# Side-chain replacements in a minibinder for a JAB1/MPN/MOV34 protein

The target was a JAB1/MPN/MOV34 metalloenzyme domain-containing protein from an Acidobacteriota bacterium.

Target sequence: MRQEVIVEVIAHAKREIPNECCGLLLGFSDDIDEAYPARNVSASATRFLIDPADHFDAIRHARASGRSVRGAYHSHPRGPSAPSETDAAAMTDPTLLHLIVSLQDAEPRISLFEWARGNFVAVDLVPEP

Starting binder sequence: SSREKLESVINVIKSLDEQKGLSAKEFVEIARLIKSLNEEDLEELYKEAKKKLKEIEKNEELKEVIEMLRAFLSFIQGLIFEKKN

Here is the predicted structure of the unmutated complex.
């Protein structure tokens, strides 16, 4: 995952306080190279639902350059960078990576997950320059 | 009526592969119809959309259609979750 993706996701999360932010992660296979911000139609500090028009635009944007949607991200303004019970219950696409940003502390924390055998499983996040 | 809206959306979902997806305008209109459905109709739509996904998910020629269908499934599931809140 490119460092600029992480920078953009954190900036987006800060802009949306006190609400959760959300969006898509675009790229080639496991090479995520773009954060695609979306509107959170839940407008909530504790839940998110990606705007379907923004989701569609992300699909078309990625396809125009031979890329695809590889993941999704959201923020926890007042919680840890770990999936909540709500996040697990709302899981619909087991093929995507999931990036969670926590702003509960002064320094943002970010964690990456995949879905495996009915659970979120932490994945090493190694930013690329 | 809700029932007429449900049937319209199901018909669009069932024909996604033949039409090779939707235009931006069509996608937004379908999303608006989906948002207007009650919980029972949303659950029925989810089942039909999952059935369609199962039929086409291995077709390499339909990657964009599959992504659109997964976007609809995500939106439907999110709406169902909000109504059960």

All structures and effects on binding were computed, and none was tested by experiment.

## V to W at position 28, A to K at position 71

The binder bearing W28 and K71 was predicted to hold the target far worse than the baseline, meaning the best design so far, here the starting sequence. Binder V28 had grazed target A53, and A71 had rested against target H55. The mutant could not be placed reliably on the target. Either larger side chain may have crowded the interface.

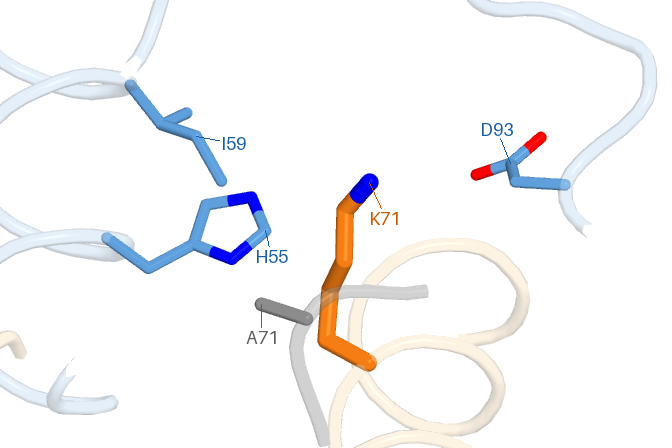
A to K at binder position 71 near target H55, I59 and D93, with the old side chain gray, the new one orange and target residues blue. Each close-up shows one of several predicted models, with close polar atoms joined by dashes; some don't hold up in repeat predictions, and the text doesn't count them.

## F to Y at position 81, N to Q at position 85

With Y81 and Q85 in the sequence, predicted affinity was about unchanged. Binder F81 had touched target T86; tyrosine added a hydrogen bond to it and reached R47 and A89. Q85 lost the asparagine's faint contact with target R47. The extra contacts brought no net gain, so the baseline stayed.

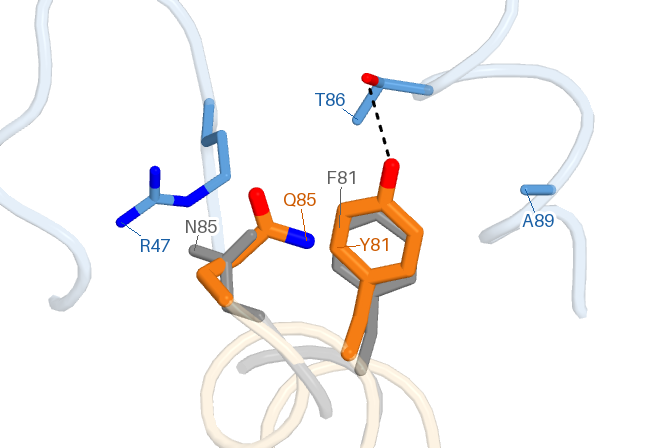
F to Y at position 81 and N to Q at position 85, with target R47, T86 and A89.

## A to Q at position 71, F to L at position 81

Predicted binding dropped sharply with Q71 and L81. The original binder residues had met target H55 and T86, respectively, but the mutant had no dependable bound arrangement. This second loss with a longer residue at 71 hinted at limited room beside H55.

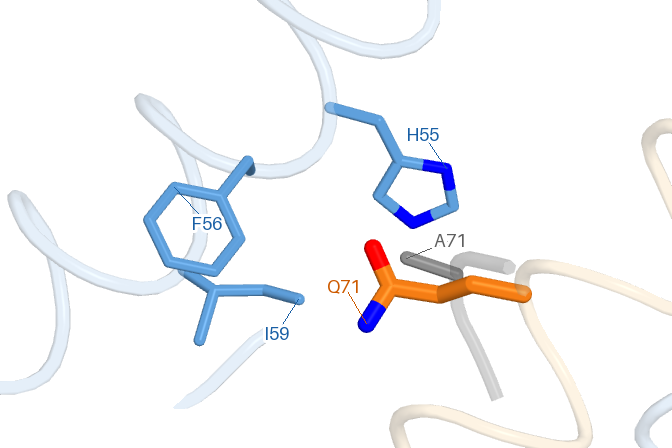
A to Q at position 71, with target H55, F56 and I59.

## F to L at position 75, L to N at position 79

The L75 and N79 variant bound far worse in the model. Binder L75 still met target L49 and P52, but polar N79 only brushed L49, which leucine had covered. Binder E67 also lost its hydrogen bond to the target's V69 backbone. Reduced hydrophobic cover over L49 was a plausible cause.

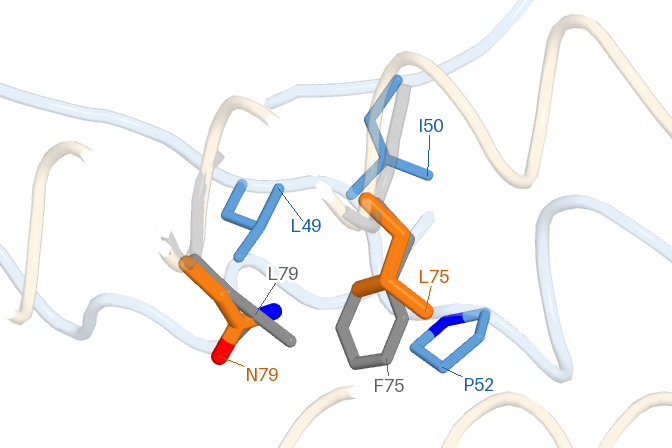
F to L at position 75 and L to N at position 79, with target L49, I50 and P52.

## A to F at position 31, E to I at position 64

For F31 with I64, the computed verdict was a large loss. Binder F31 extended beyond target P52 to A53 and F56, while uncharged I64 touched R63 and gave up the glutamate's salt bridge to R60. Contacts around target F56 rearranged, and the E67 bond to target V69 disappeared. Added bulk, lost charge or both could have been responsible.

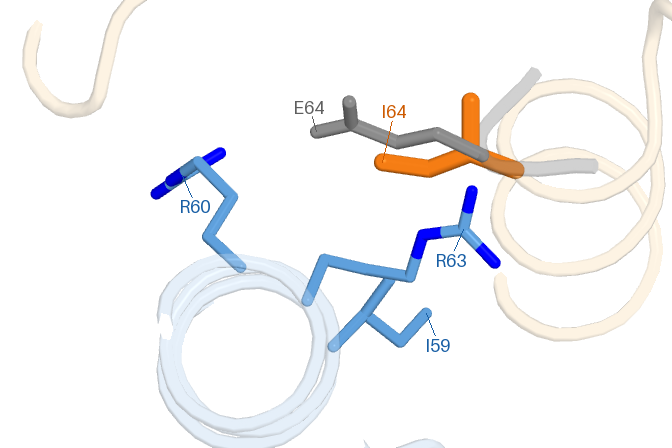
E to I at position 64, with target I59, R60 and R63.

## F to L at position 27, E to L at position 82

For predicted binding, L27 with L82 was very harmful. Binder F27 had spanned target P52 and F56, whereas leucine reached only F56. L82 lay against target S42 and R47 but could not reproduce the glutamate's hydrogen bond to S42. Binder E67 and R70 also lost their polar links to target V69 and D93, suggesting a wider shift.

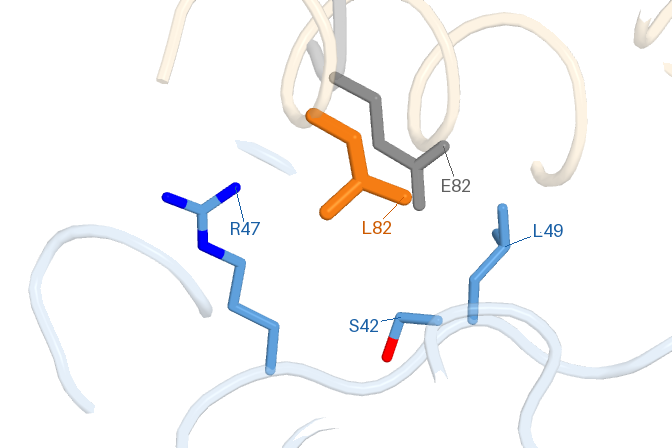
E to L at position 82, with target S42, R47 and L49.

## E to P at position 82, N to Q at position 85

The binder bearing P82 and Q85 was expected to attach far more weakly than the baseline. P82 touched target R47 without bonding to S42, Q85 had no lasting contact, and the E67 bond to target V69 vanished again. Because Q85 had appeared in a neutral mutant, proline, which disrupts helices, was the likelier cause.

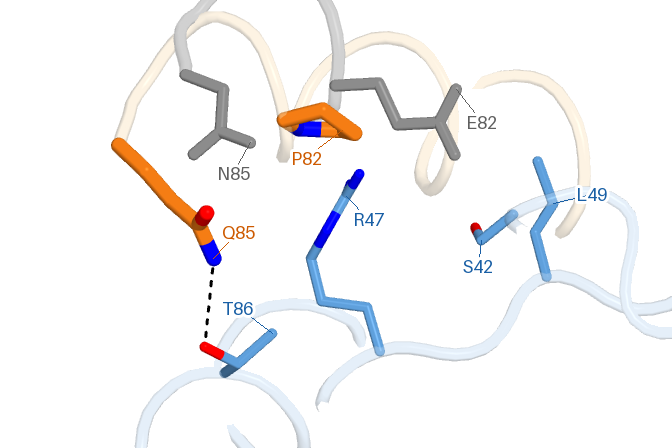
E to P at position 82 and N to Q at position 85, with target S42, R47, L49 and T86.

## M to I at position 68, Q to K at position 77

Once I68 and K77 were in place, predicted affinity was higher, and this mutant became the baseline. Like their predecessors, binder I68 lay against target F56 and K77 against T92. These unchanged partners did not explain the gain.

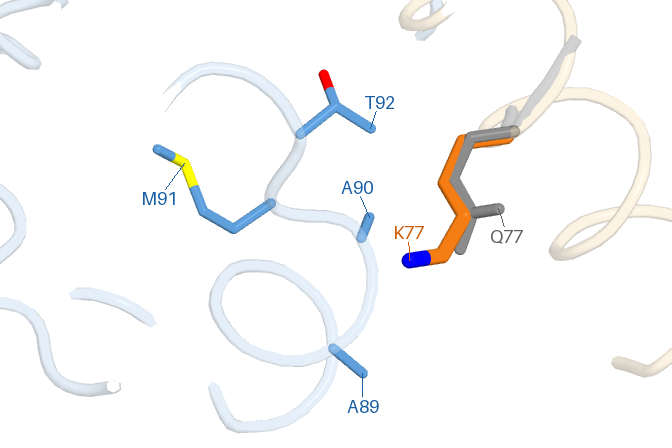
Q to K at position 77, with target A89, A90, M91 and T92.

## L to I at position 73, S to N at position 74

Computed binding went up with I73 and N74, and both were carried forward. Binder L73 and S74 had only skimmed target T92. Now I73 pressed against it and N74 hydrogen-bonded to it, while binder K77 bonded to the target's A89 backbone. Threonine offers both a methyl and a hydroxyl group, which may explain why this nonpolar and polar pair suited it.

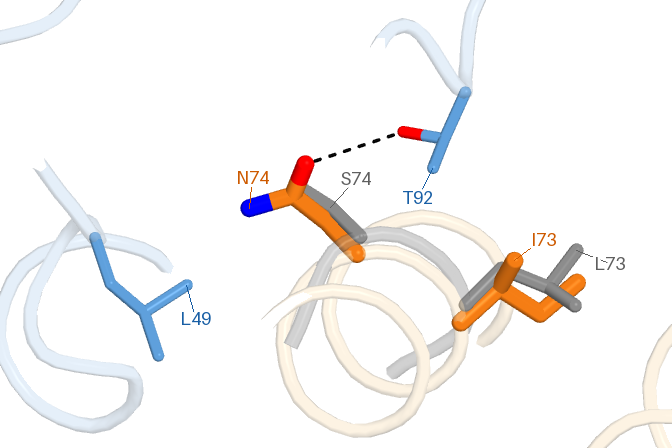
S to N at position 74 and L to I at position 73, with target L49 and T92.

## A to S at position 71, F to L at position 81

The S71 and L81 variant was predicted to bind about as well as the baseline, which was retained. Binder S71 stayed against target H55, and L81 traded target T86 and A89 for A90. The K77 bond to target A89 was lost, as was the A24 contact with target F56. Tolerance of L81 here suggested that Q71 had caused the earlier loss, although the baseline had since changed.

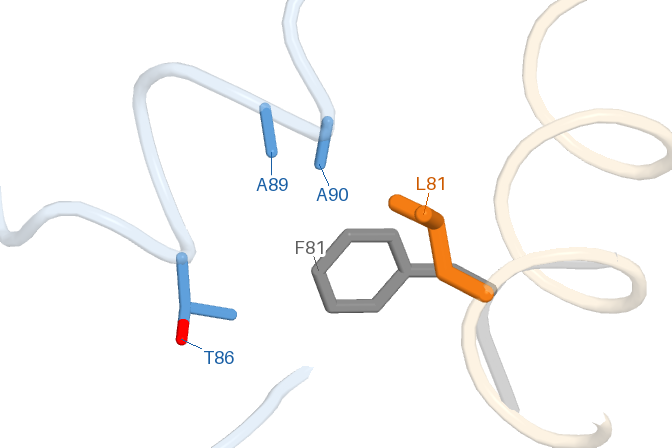
F to L at position 81, with target T86, A89 and A90.

## E to K at position 67, E to D at position 82

The computed verdict on K67 with D82 was a loss. Binder K67 kept the links to target I59 and V69 but forfeited a salt bridge that E67 made with R63 in this baseline. D82 exchanged the hydrogen bond to target S42 for a salt bridge to R47. Placing lysine near an arginine may have contributed through repulsion.

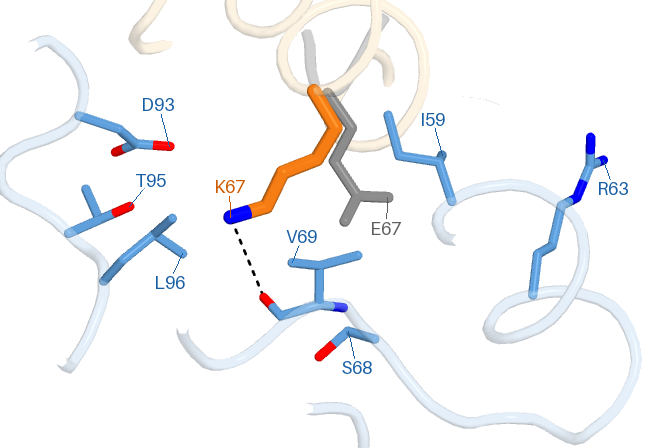
E to K at position 67, with target residues including I59, R63 and V69.

## A to G at position 31, E to D at position 82

For modelled binding, G31 with D82 was harmful. Binder G31 lost the alanine's contact with target P52, while D82 this time bonded to both target S42 and R47. Glycine removes a packing methyl group and tends to destabilize helices, making it a suspect, but D82, present in both weaker mutants, could not be cleared.

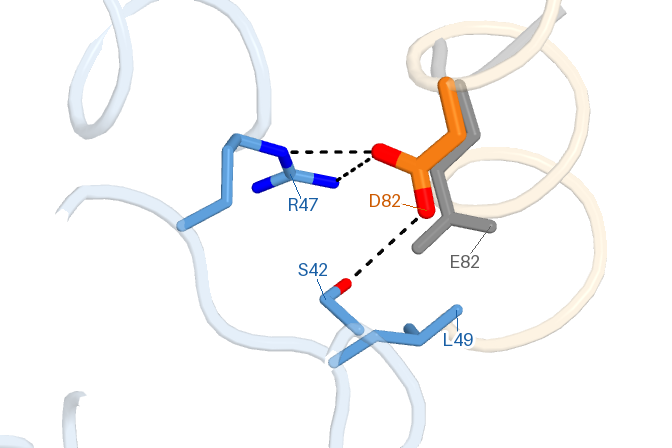
E to D at position 82, with target S42, R47 and L49.

## R to N at position 70, I to N at position 73

The binder bearing N70 and N73 was predicted to hold the target about as well as the baseline, and was not adopted. N70 still touched target D93 but lacked the arginine's salt bridge, and N73 hardly reached target T92. Neither weakened interaction therefore seemed essential.

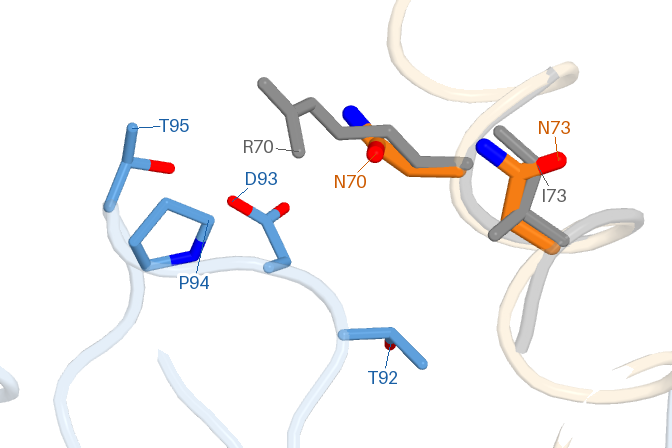
R to N at position 70 and I to N at position 73, with target T92, D93, P94 and T95.

## F to I at position 27, E to L at position 64

With I27 and L64 in the sequence, expected affinity was much lower. Binder I27 kept target F56 but swapped P52 for A53, and L64 lost the baseline's salt bridges to target R60 and R63. Hydrogen bonds from the binder's L22 backbone to target R60 and from E67 to target V69 also disappeared. Both positions had figured in earlier losses, so either could have mattered.

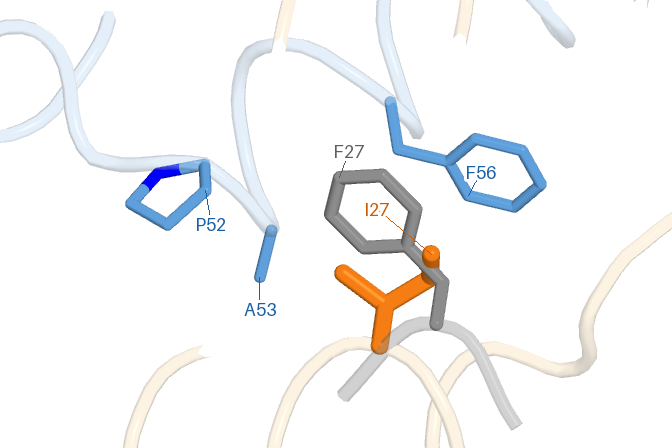
F to I at position 27, with target P52, A53 and F56.

## A to R at position 24, F to Y at position 75

Predicted binding rose with R24 and Y75, making this the new baseline. Binder R24 preserved the alanine's contact with target F56 and added a salt bridge to D57, while Y75 kept the ring against target L49 and P52. The new charge pair was the more obvious explanation, though it was not tested alone.

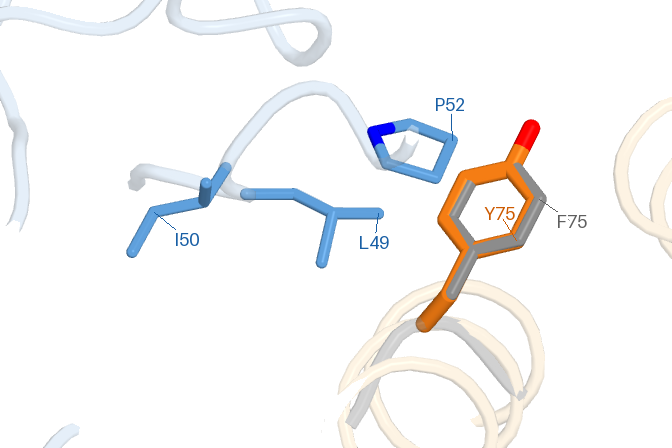
F to Y at position 75, with target L49, I50 and P52.

## F to K at position 27, Y to F at position 75

The K27 and F75 variant was modelled as binding worse, and the baseline stood. Binder F75 kept the tyrosine's partners, but K27 lost target P52, R24 packed less against target F56 and D57, and the L22 bond to target R60 disappeared. Every replacement of F27 had lost P52, suggesting that its ring mattered, although undoing Y75 may also have contributed.

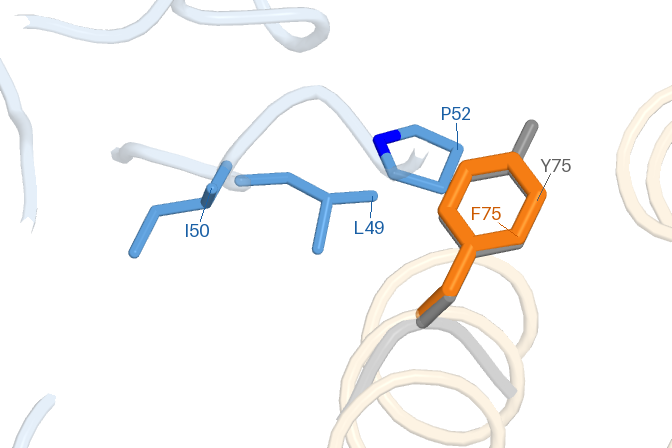
Y to F at position 75, with target L49, I50 and P52.

## The resulting design and the target's preferences

The best design carried R24, I68, I73, N74, Y75 and K77. It had a confidently modelled interface and was predicted to bind far better than the start.

Final binder sequence: SSREKLESVINVIKSLDEQKGLSRKEFVEIARLIKSLNEEDLEELYKEAKKKLKEIEKNEELKEVIEILRAFINYIKGLIFEKKN

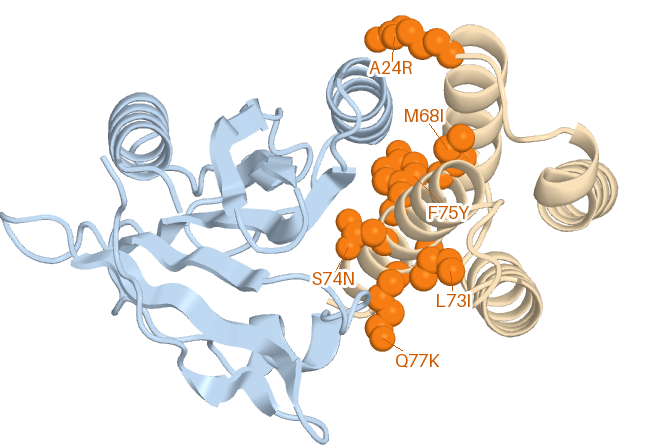
The whole final complex, with the target pale blue, the binder pale orange and side chains differing from the start as orange spheres.

Because replacements came in pairs, preferences at single positions remained inferences. The predictions favored nonpolar cover over target L49, P52 and F56, supplied by binder F27, A31, I68, an aromatic ring at 75 and L79. Around it, they favored binder R24 opposite target D57, glutamates at 64 and 67 near target R60, R63 and V69, N74 bonding to target T92, and E82 bonding to target S42. Binder positions 70, 73 and 81 appeared more forgiving.

The predictions argued for keeping binder position 71 small beside target H55, and for avoiding loss of the F27 ring, a hydrophobic residue at 64, lysine at 67, glycine or phenylalanine at 31, asparagine at 79, and any of the tested replacements of E82.